Editing a minibinder against a PemK/MazF family toxin

The target is a bacterial type II toxin-antitoxin system toxin of the PemK/MazF family.

Target sequence: MANQPLKCGDVILINLPSHNPRGHEQEGKRPAVIIGVPSGDVRYLVAIVVPLTTQFGVWARKNPTLYPNIQAGTAGLTQTSVALCDQIRAVDMQRVIGYLGSLSSVEYMPIIEGLRQILGLQQ

Starting minibinder: MARRLYRRLRRIARRSPEEAEEYAERELNRGAARGELSEDLQDLYRWFRGFREQGLNARIYLRSAFRVLERELRR

Computed backbone of the complex, before any changes:
Amino acid sequence: MANQPLKCGDVILINLPSHNPRGHEQEGKRPAVIIGVPSGDVRYLVAIVVPLTTQFGVWARKNPTLYPNIQAGTAGLTQTSVALCDQIRAVDMQRVIGYLGSLSSVEYMPIIEGLRQILGLQQ
Amino acid sequence: MARRLYRRLRRIARRSPEEAEEYAERELNRGAARGELSEDLQDLYRWFRGFREQGLNARIYLRSAFRVLERELRR
């Protein structure tokens, strides 16, 4: 079995690239939740992540399924954050710059539910 | 072990963050070998060792280590 460095539910610090022209994609150093790590022999070590933000307002409360709340203190986060399920993305593991902690199953599942919704997955 | 490790890391980090990272790695290796790591420190160690085993140039960032240690000390 391949020895994977990360598991689903890990919260990491990543450095996301900037864009020109700039859009609304998240950029720079920020926490993210690992939601996918490929197994077996892979061409490149790429993880699937959902970025987190502390910069949220009424828009997150209006769509709590897509933007689940993660309480301060969870998984090494110092501030309450929301997961941006609509910003799910692949990142090369070389962009990982730190480990913050891991979510419990109860904390992780709301993110999976938001992803199920935006990706159109049933169940 | 958490209190002693935390205090030493802070002292070394003032002088050299690189030396502090090396010290943290040695202490996590030692603790893992002795079965002395807390669950949170085991997760931190797994992350670090896993990157090393995959050939990635991974480092334990001091802030990650400090967050874990501070959580342990607040208990």

Every structure and every verdict on binding here comes from computation, not experiment.

What does p.Arg46Gln do in the binder's third helix? It is predicted to be damaging. The edit trades a positive charge for a neutral amide, but neither the starting design nor the mutant settles reliably on the target, so no contact explains the drop.

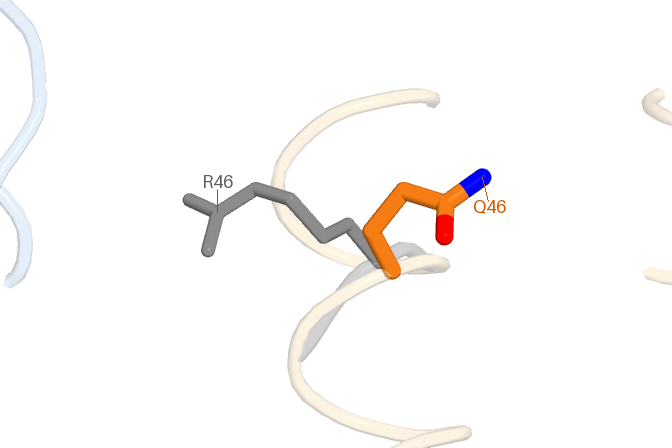
Close-up of p.Arg46Gln, with no target residue near enough to draw; close-ups show old side chains in gray, new ones in orange and target residues in blue. Dashes in these pictures mark polar contacts in a single prediction; only those that persist from model to model count as bonds in the text.

How does the binder respond to p.Glu53Lys/p.Arg71Glu, charge reversals in its third and fourth helices? Predicted affinity is lower. The mutant also lacks a dependable placement, and the effects of the two reversals cannot be separated.

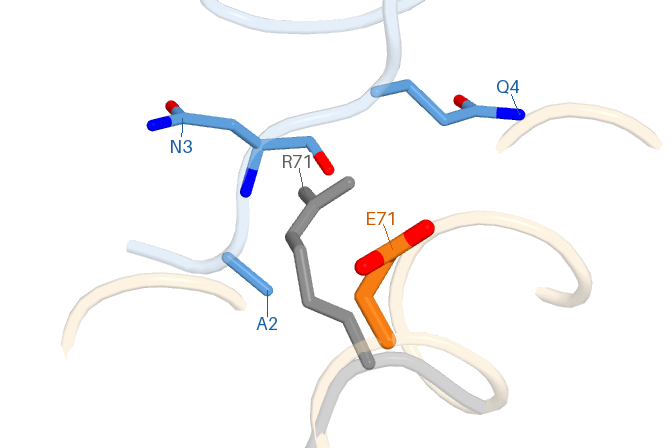
The p.Arg71Glu edit, with target Ala2, Asn3 and Gln4.

What about p.Ser64Asp, in the fourth helix? This is expected to reduce affinity. A small hydroxyl side chain becomes an acid, which is harder to bury, though without a trustworthy complex the cause is unknown.

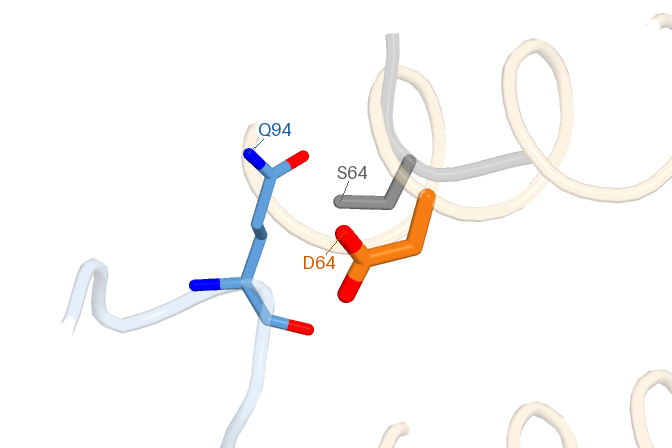
The p.Ser64Asp edit, with target Gln94.

Does p.Phe51Arg suit the third helix? Replacing the aromatic ring with a long, charged side chain is predicted to be damaging. Where the binder sits remains uncertain.

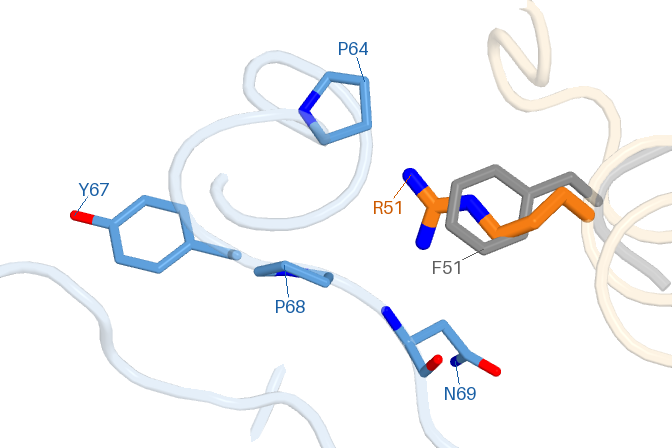
The p.Phe51Arg edit, with target Pro64, Tyr67, Pro68 and Asn69.

What happens one turn earlier, with p.Trp47Ile? Predicted affinity falls. Isoleucine is still hydrophobic but lacks tryptophan's broad ring and hydrogen-bond donor, although no reliable contacts show whether either matters here.

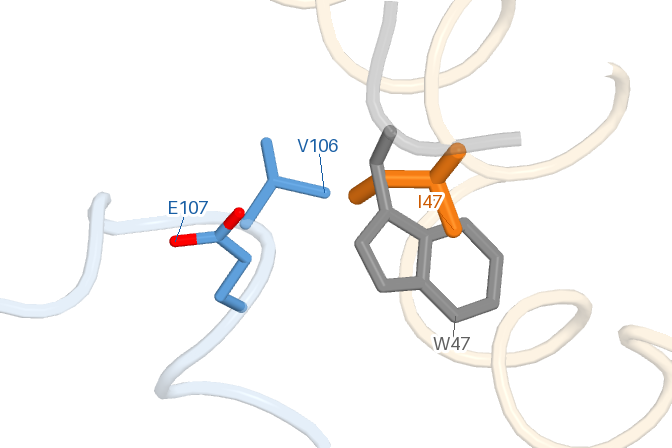
The p.Trp47Ile edit, with target Val106 and Glu107.

How does trimming a side chain with p.Arg46Ala work out? It is expected to reduce affinity. Alanine favors helices, but that does not give this binder a definite place on the target.

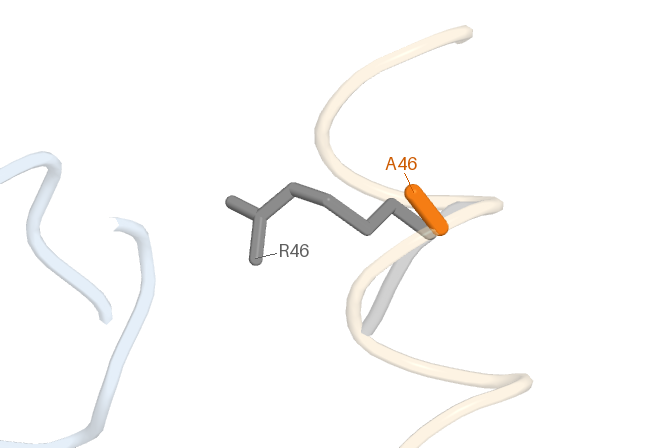
The p.Arg46Ala edit, with no target residue near enough to draw.

And an aromatic ring at the same position, p.Arg46Tyr? Predicted affinity is lower, and the complex stays unresolved. Glutamine, alanine and tyrosine all give up arginine's positive charge, which may be their shared weakness.

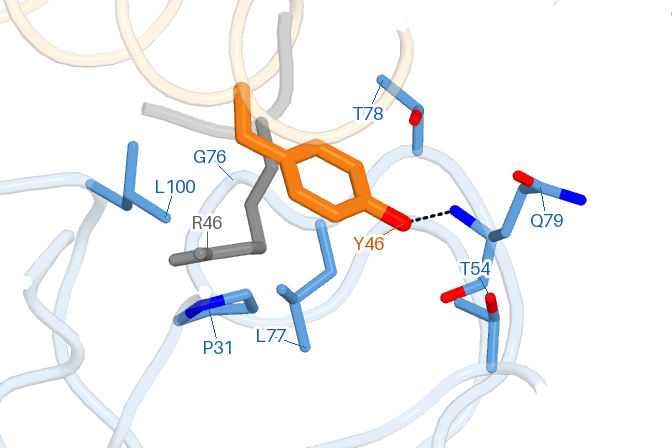
The p.Arg46Tyr edit, with target residues including Pro31, Thr54, Leu77 and Leu100.

What comes of p.Gln54Phe, toward the end of the third helix? The bulky ring is predicted to be damaging, again with no credible interface to say why. The starting sequence remains the best design so far.

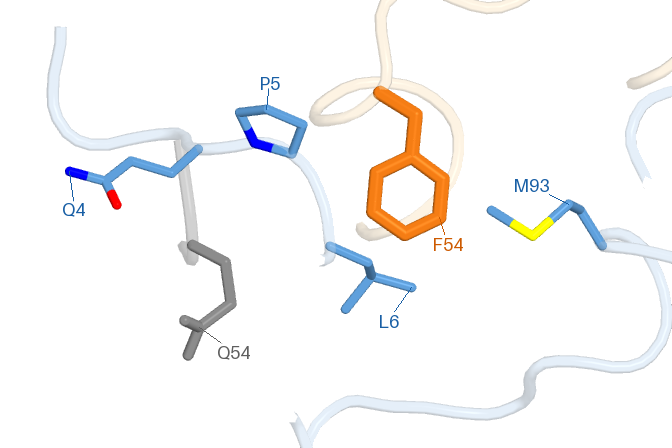
The p.Gln54Phe edit, with target Gln4, Pro5, Leu6 and Met93.

How does the third helix take p.Asp43Asn? The edit is predicted to be advantageous, and this mutant becomes the best design so far. The binder now adopts a well-defined position, with its Asn43 resting against target Tyr99. Binder Gly50 grazes target Pro5, while binder Arg71 lies against target Gly76 and hydrogen-bonds to the backbone of target Leu100. Asparagine keeps roughly the shape of aspartate without its charge, which plausibly makes it easier to tuck beside an aromatic ring.

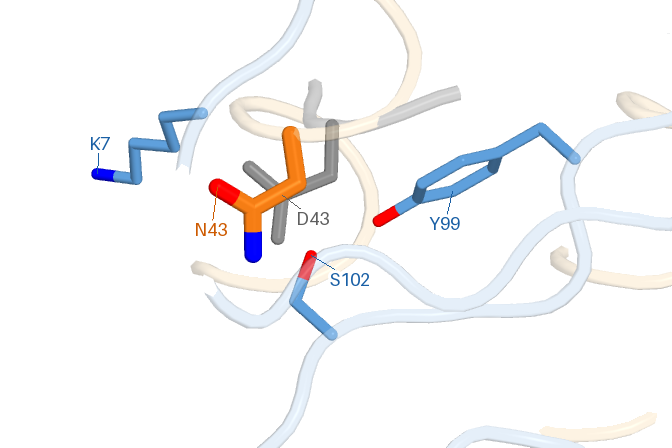
The p.Asp43Asn edit, with target Lys7, Tyr99 and Ser102.

With Asn43 in place, what does p.Gly50Met/p.Arg71Leu do? Predicted affinity is far lower, and the well-defined complex is lost. Leucine's side chain cannot make the hydrogen bond that Arg71 offers to target Leu100, and methionine adds bulk beside target Pro5. Either could be responsible, and both edits are dropped.

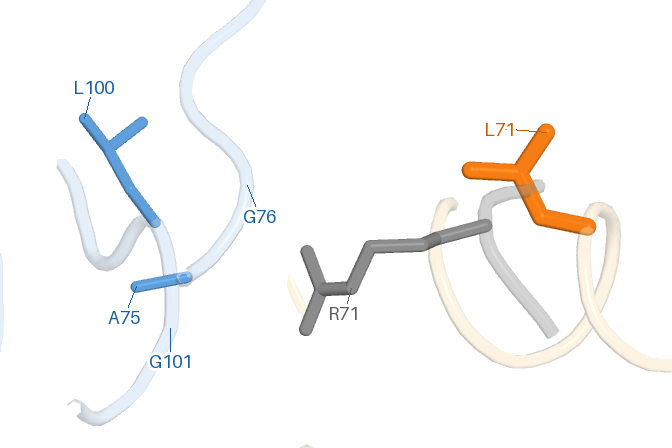
The p.Arg71Leu edit overlaid on the earlier complex, with target Ala75, Gly76, Leu100 and Gly101.

What if two polar side chains are shortened, as in p.Asn43Ser/p.Arg71Asn? The pair is expected to reduce affinity sharply, and the binder again has no reliable placement. Serine may cover less of target Tyr99 than Asn43 does, and asparagine may not span Arg71's distance to target Gly76 and Leu100. The loss cannot be assigned to either edit alone.

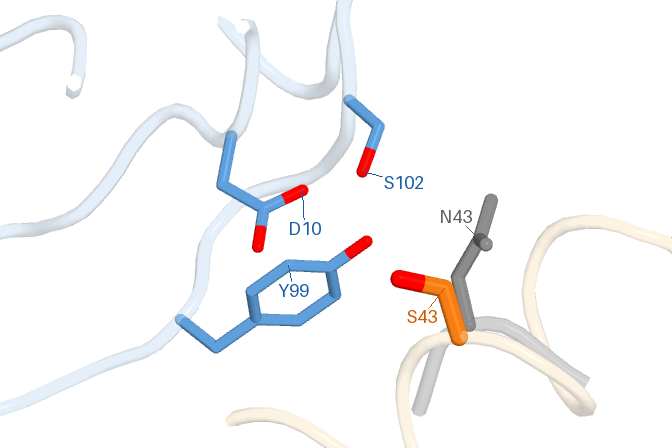
The p.Asn43Ser edit overlaid on the earlier complex, with target Asp10, Tyr99 and Ser102.

How does p.Gly50Gln/p.Leu56Val fare, in the third helix and the loop after it? It is predicted to be tolerated, with essentially no change. Gln50 leans on target Pro5, which glycine only brushes, and neither leucine nor valine at binder position 56 holds a consistent contact. Binder Trp47 gains contacts with target Asp10 and Ile12, including a hydrogen bond to Asp10, while binder Arg71 leaves target Gly76. Position 50 seems to have room for a side chain, which casts some suspicion on p.Arg71Leu in the earlier pair. The mutant with only p.Asp43Asn remains the best design so far.

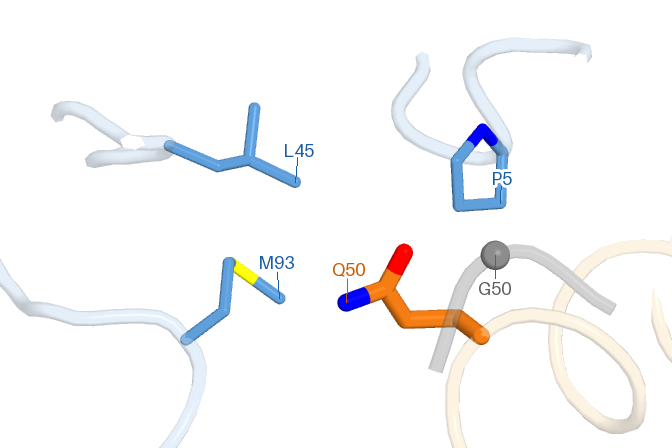
The p.Gly50Gln edit, with target Pro5, Leu45 and Met93.

What follows from p.Asn29Glu/p.Tyr61Phe, in the second and fourth helices? Predicted affinity is far higher, and both edits are carried forward. Binder Tyr61 has no lasting contact with the target, whereas Phe61 settles onto target Val96, Gly98 and Tyr99. Shedding the hydroxyl may let the ring lie on this largely nonpolar strand and its neighboring loop without burying a polar group. Binder Asn43 also gains hydrogen bonds to target Tyr99 and Ser102, and binder Leu44 meets that tyrosine as binder Val68 leaves it. Position 29 makes no consistent contact before or after, so Phe61 is the likelier contributor, but neither edit is tested alone.

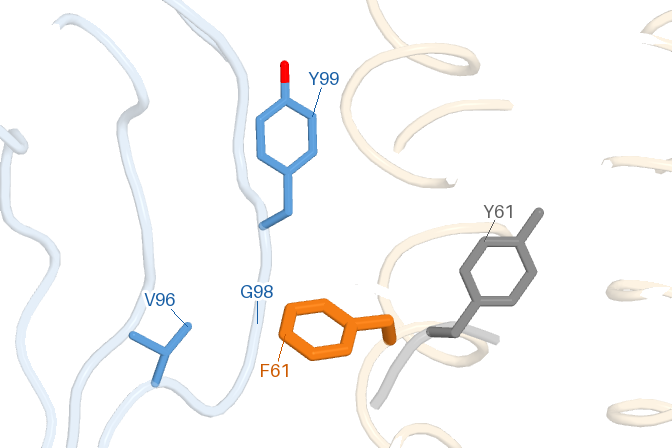
The p.Tyr61Phe edit, with target Val96, Gly98 and Tyr99.

What does p.Gln54Leu bring to the third helix? It is expected to enhance affinity, giving a new best design so far. Glutamine and leucine both touch target Leu45 and Met93, but leucine's nonpolar side chain is probably the better match for these greasy partners. Binder Trp47 and Leu56 now also reach target Met93, and binder Val68 returns to target Tyr99. Hydrophobicity alone may not suffice, since phenylalanine here lowers predicted affinity, albeit in the poorly placed starting design.

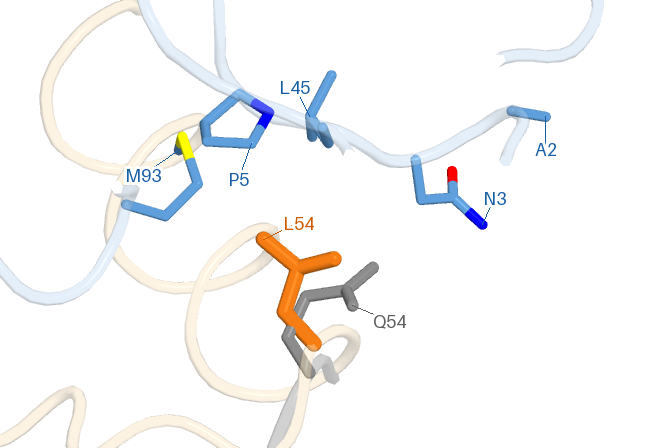
The p.Gln54Leu edit, with target Ala2, Asn3, Pro5, Leu45 and Met93.

What about the neighboring position, with p.Glu53Ser? This is predicted to be severely damaging, and it is not kept. Binder Glu53 lies against target Asn3 and hydrogen-bonds to it, while the shorter serine holds no regular contact. Farther along the helix, binder Asn43 loses its hold on target Tyr99 and Ser102. That suggests the link to the target's N-terminal loop helps seat the whole helix.

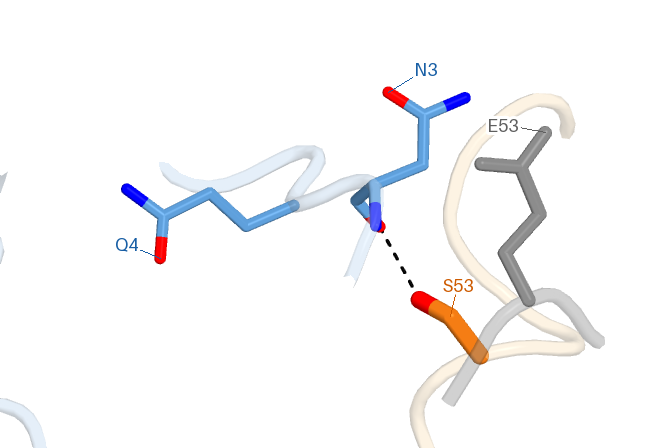
The p.Glu53Ser edit, with target Asn3 and Gln4.

How does the binder handle one extra methylene group, in p.Asn43Gln? Predicted affinity drops steeply, and the complex is no longer well defined. Asn43 nestles against target Tyr99 and hydrogen-bonds to both it and Ser102. Glutamine carries the same amide but may hold it too far out. Together with the aspartate and serine results, this hints that both length and neutrality matter here.

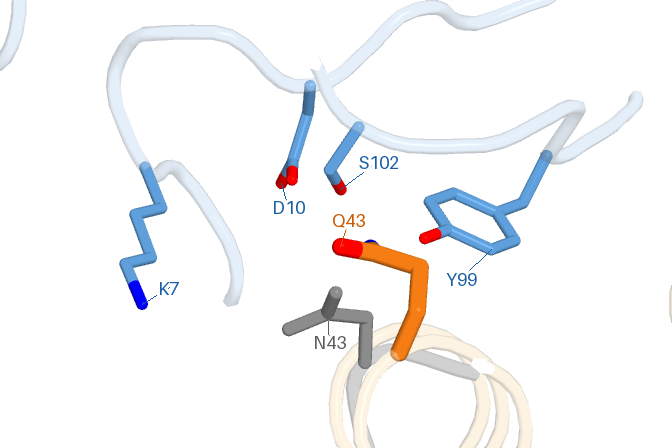
The p.Asn43Gln edit overlaid on the earlier complex, with target Lys7, Asp10, Tyr99 and Ser102.

The best design overall carries p.Asn29Glu/p.Asp43Asn/p.Tyr61Phe/p.Gln54Leu. Its predicted affinity is far higher than that of the starting design, and its interface is modelled with confidence.

Final minibinder: MARRLYRRLRRIARRSPEEAEEYAERELERGAARGELSEDLQNLYRWFRGFRELGLNARIFLRSAFRVLERELRR

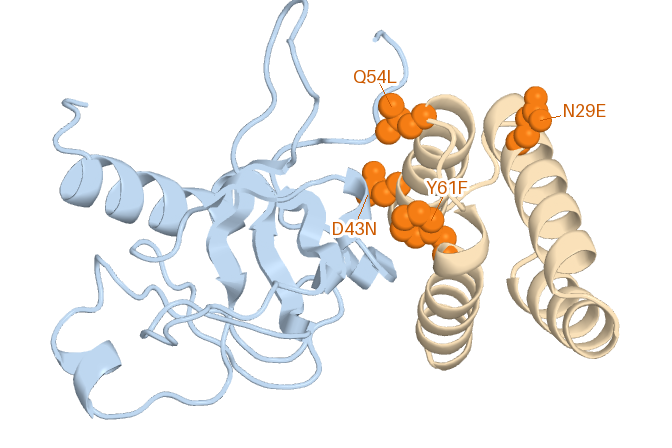
The whole final complex, with the target in pale blue, the binder in pale orange and side chains that differ from the start as orange spheres.

The predictions favor a binder whose third and fourth helices cover the target's hydrophobic surface from Met93 to Leu100. Binder Trp47 supplies a broad ring that touches target Pro5, Leu6, Ile12, Ile34, Met93, Val96 and Tyr99 and hydrogen-bonds to Asp10. Nonpolar binder residues fill in the rest: Phe51, Leu54 and Leu56 at target Met93, Ile60 at target Ile97, and Leu44, Phe61 and Val68 at target Tyr99. Leucine is favored over glutamine at position 54, and phenylalanine probably over tyrosine at 61.

Around that core, the models favor polar side chains of the right reach. The clearest cases are the binder's short, neutral Asn43 for target Tyr99 and Ser102, and its Glu53 for target Asn3. Binder Arg46 forms a salt bridge with target Asp10 and hydrogen-bonds to the Pro5 backbone, despite the like-charged Lys7 nearby. Binder Ser64 and Arg71 hydrogen-bond to the target backbone at Tyr99 and Leu100, respectively.

The predictions argue against aspartate or glutamine at binder position 43 and serine at 53. They also discourage replacing Arg46, Trp47, Phe51, Ser64 or Arg71, though less firmly, because the first four are edited only in a design with no settled position, and Arg71 is never edited alone.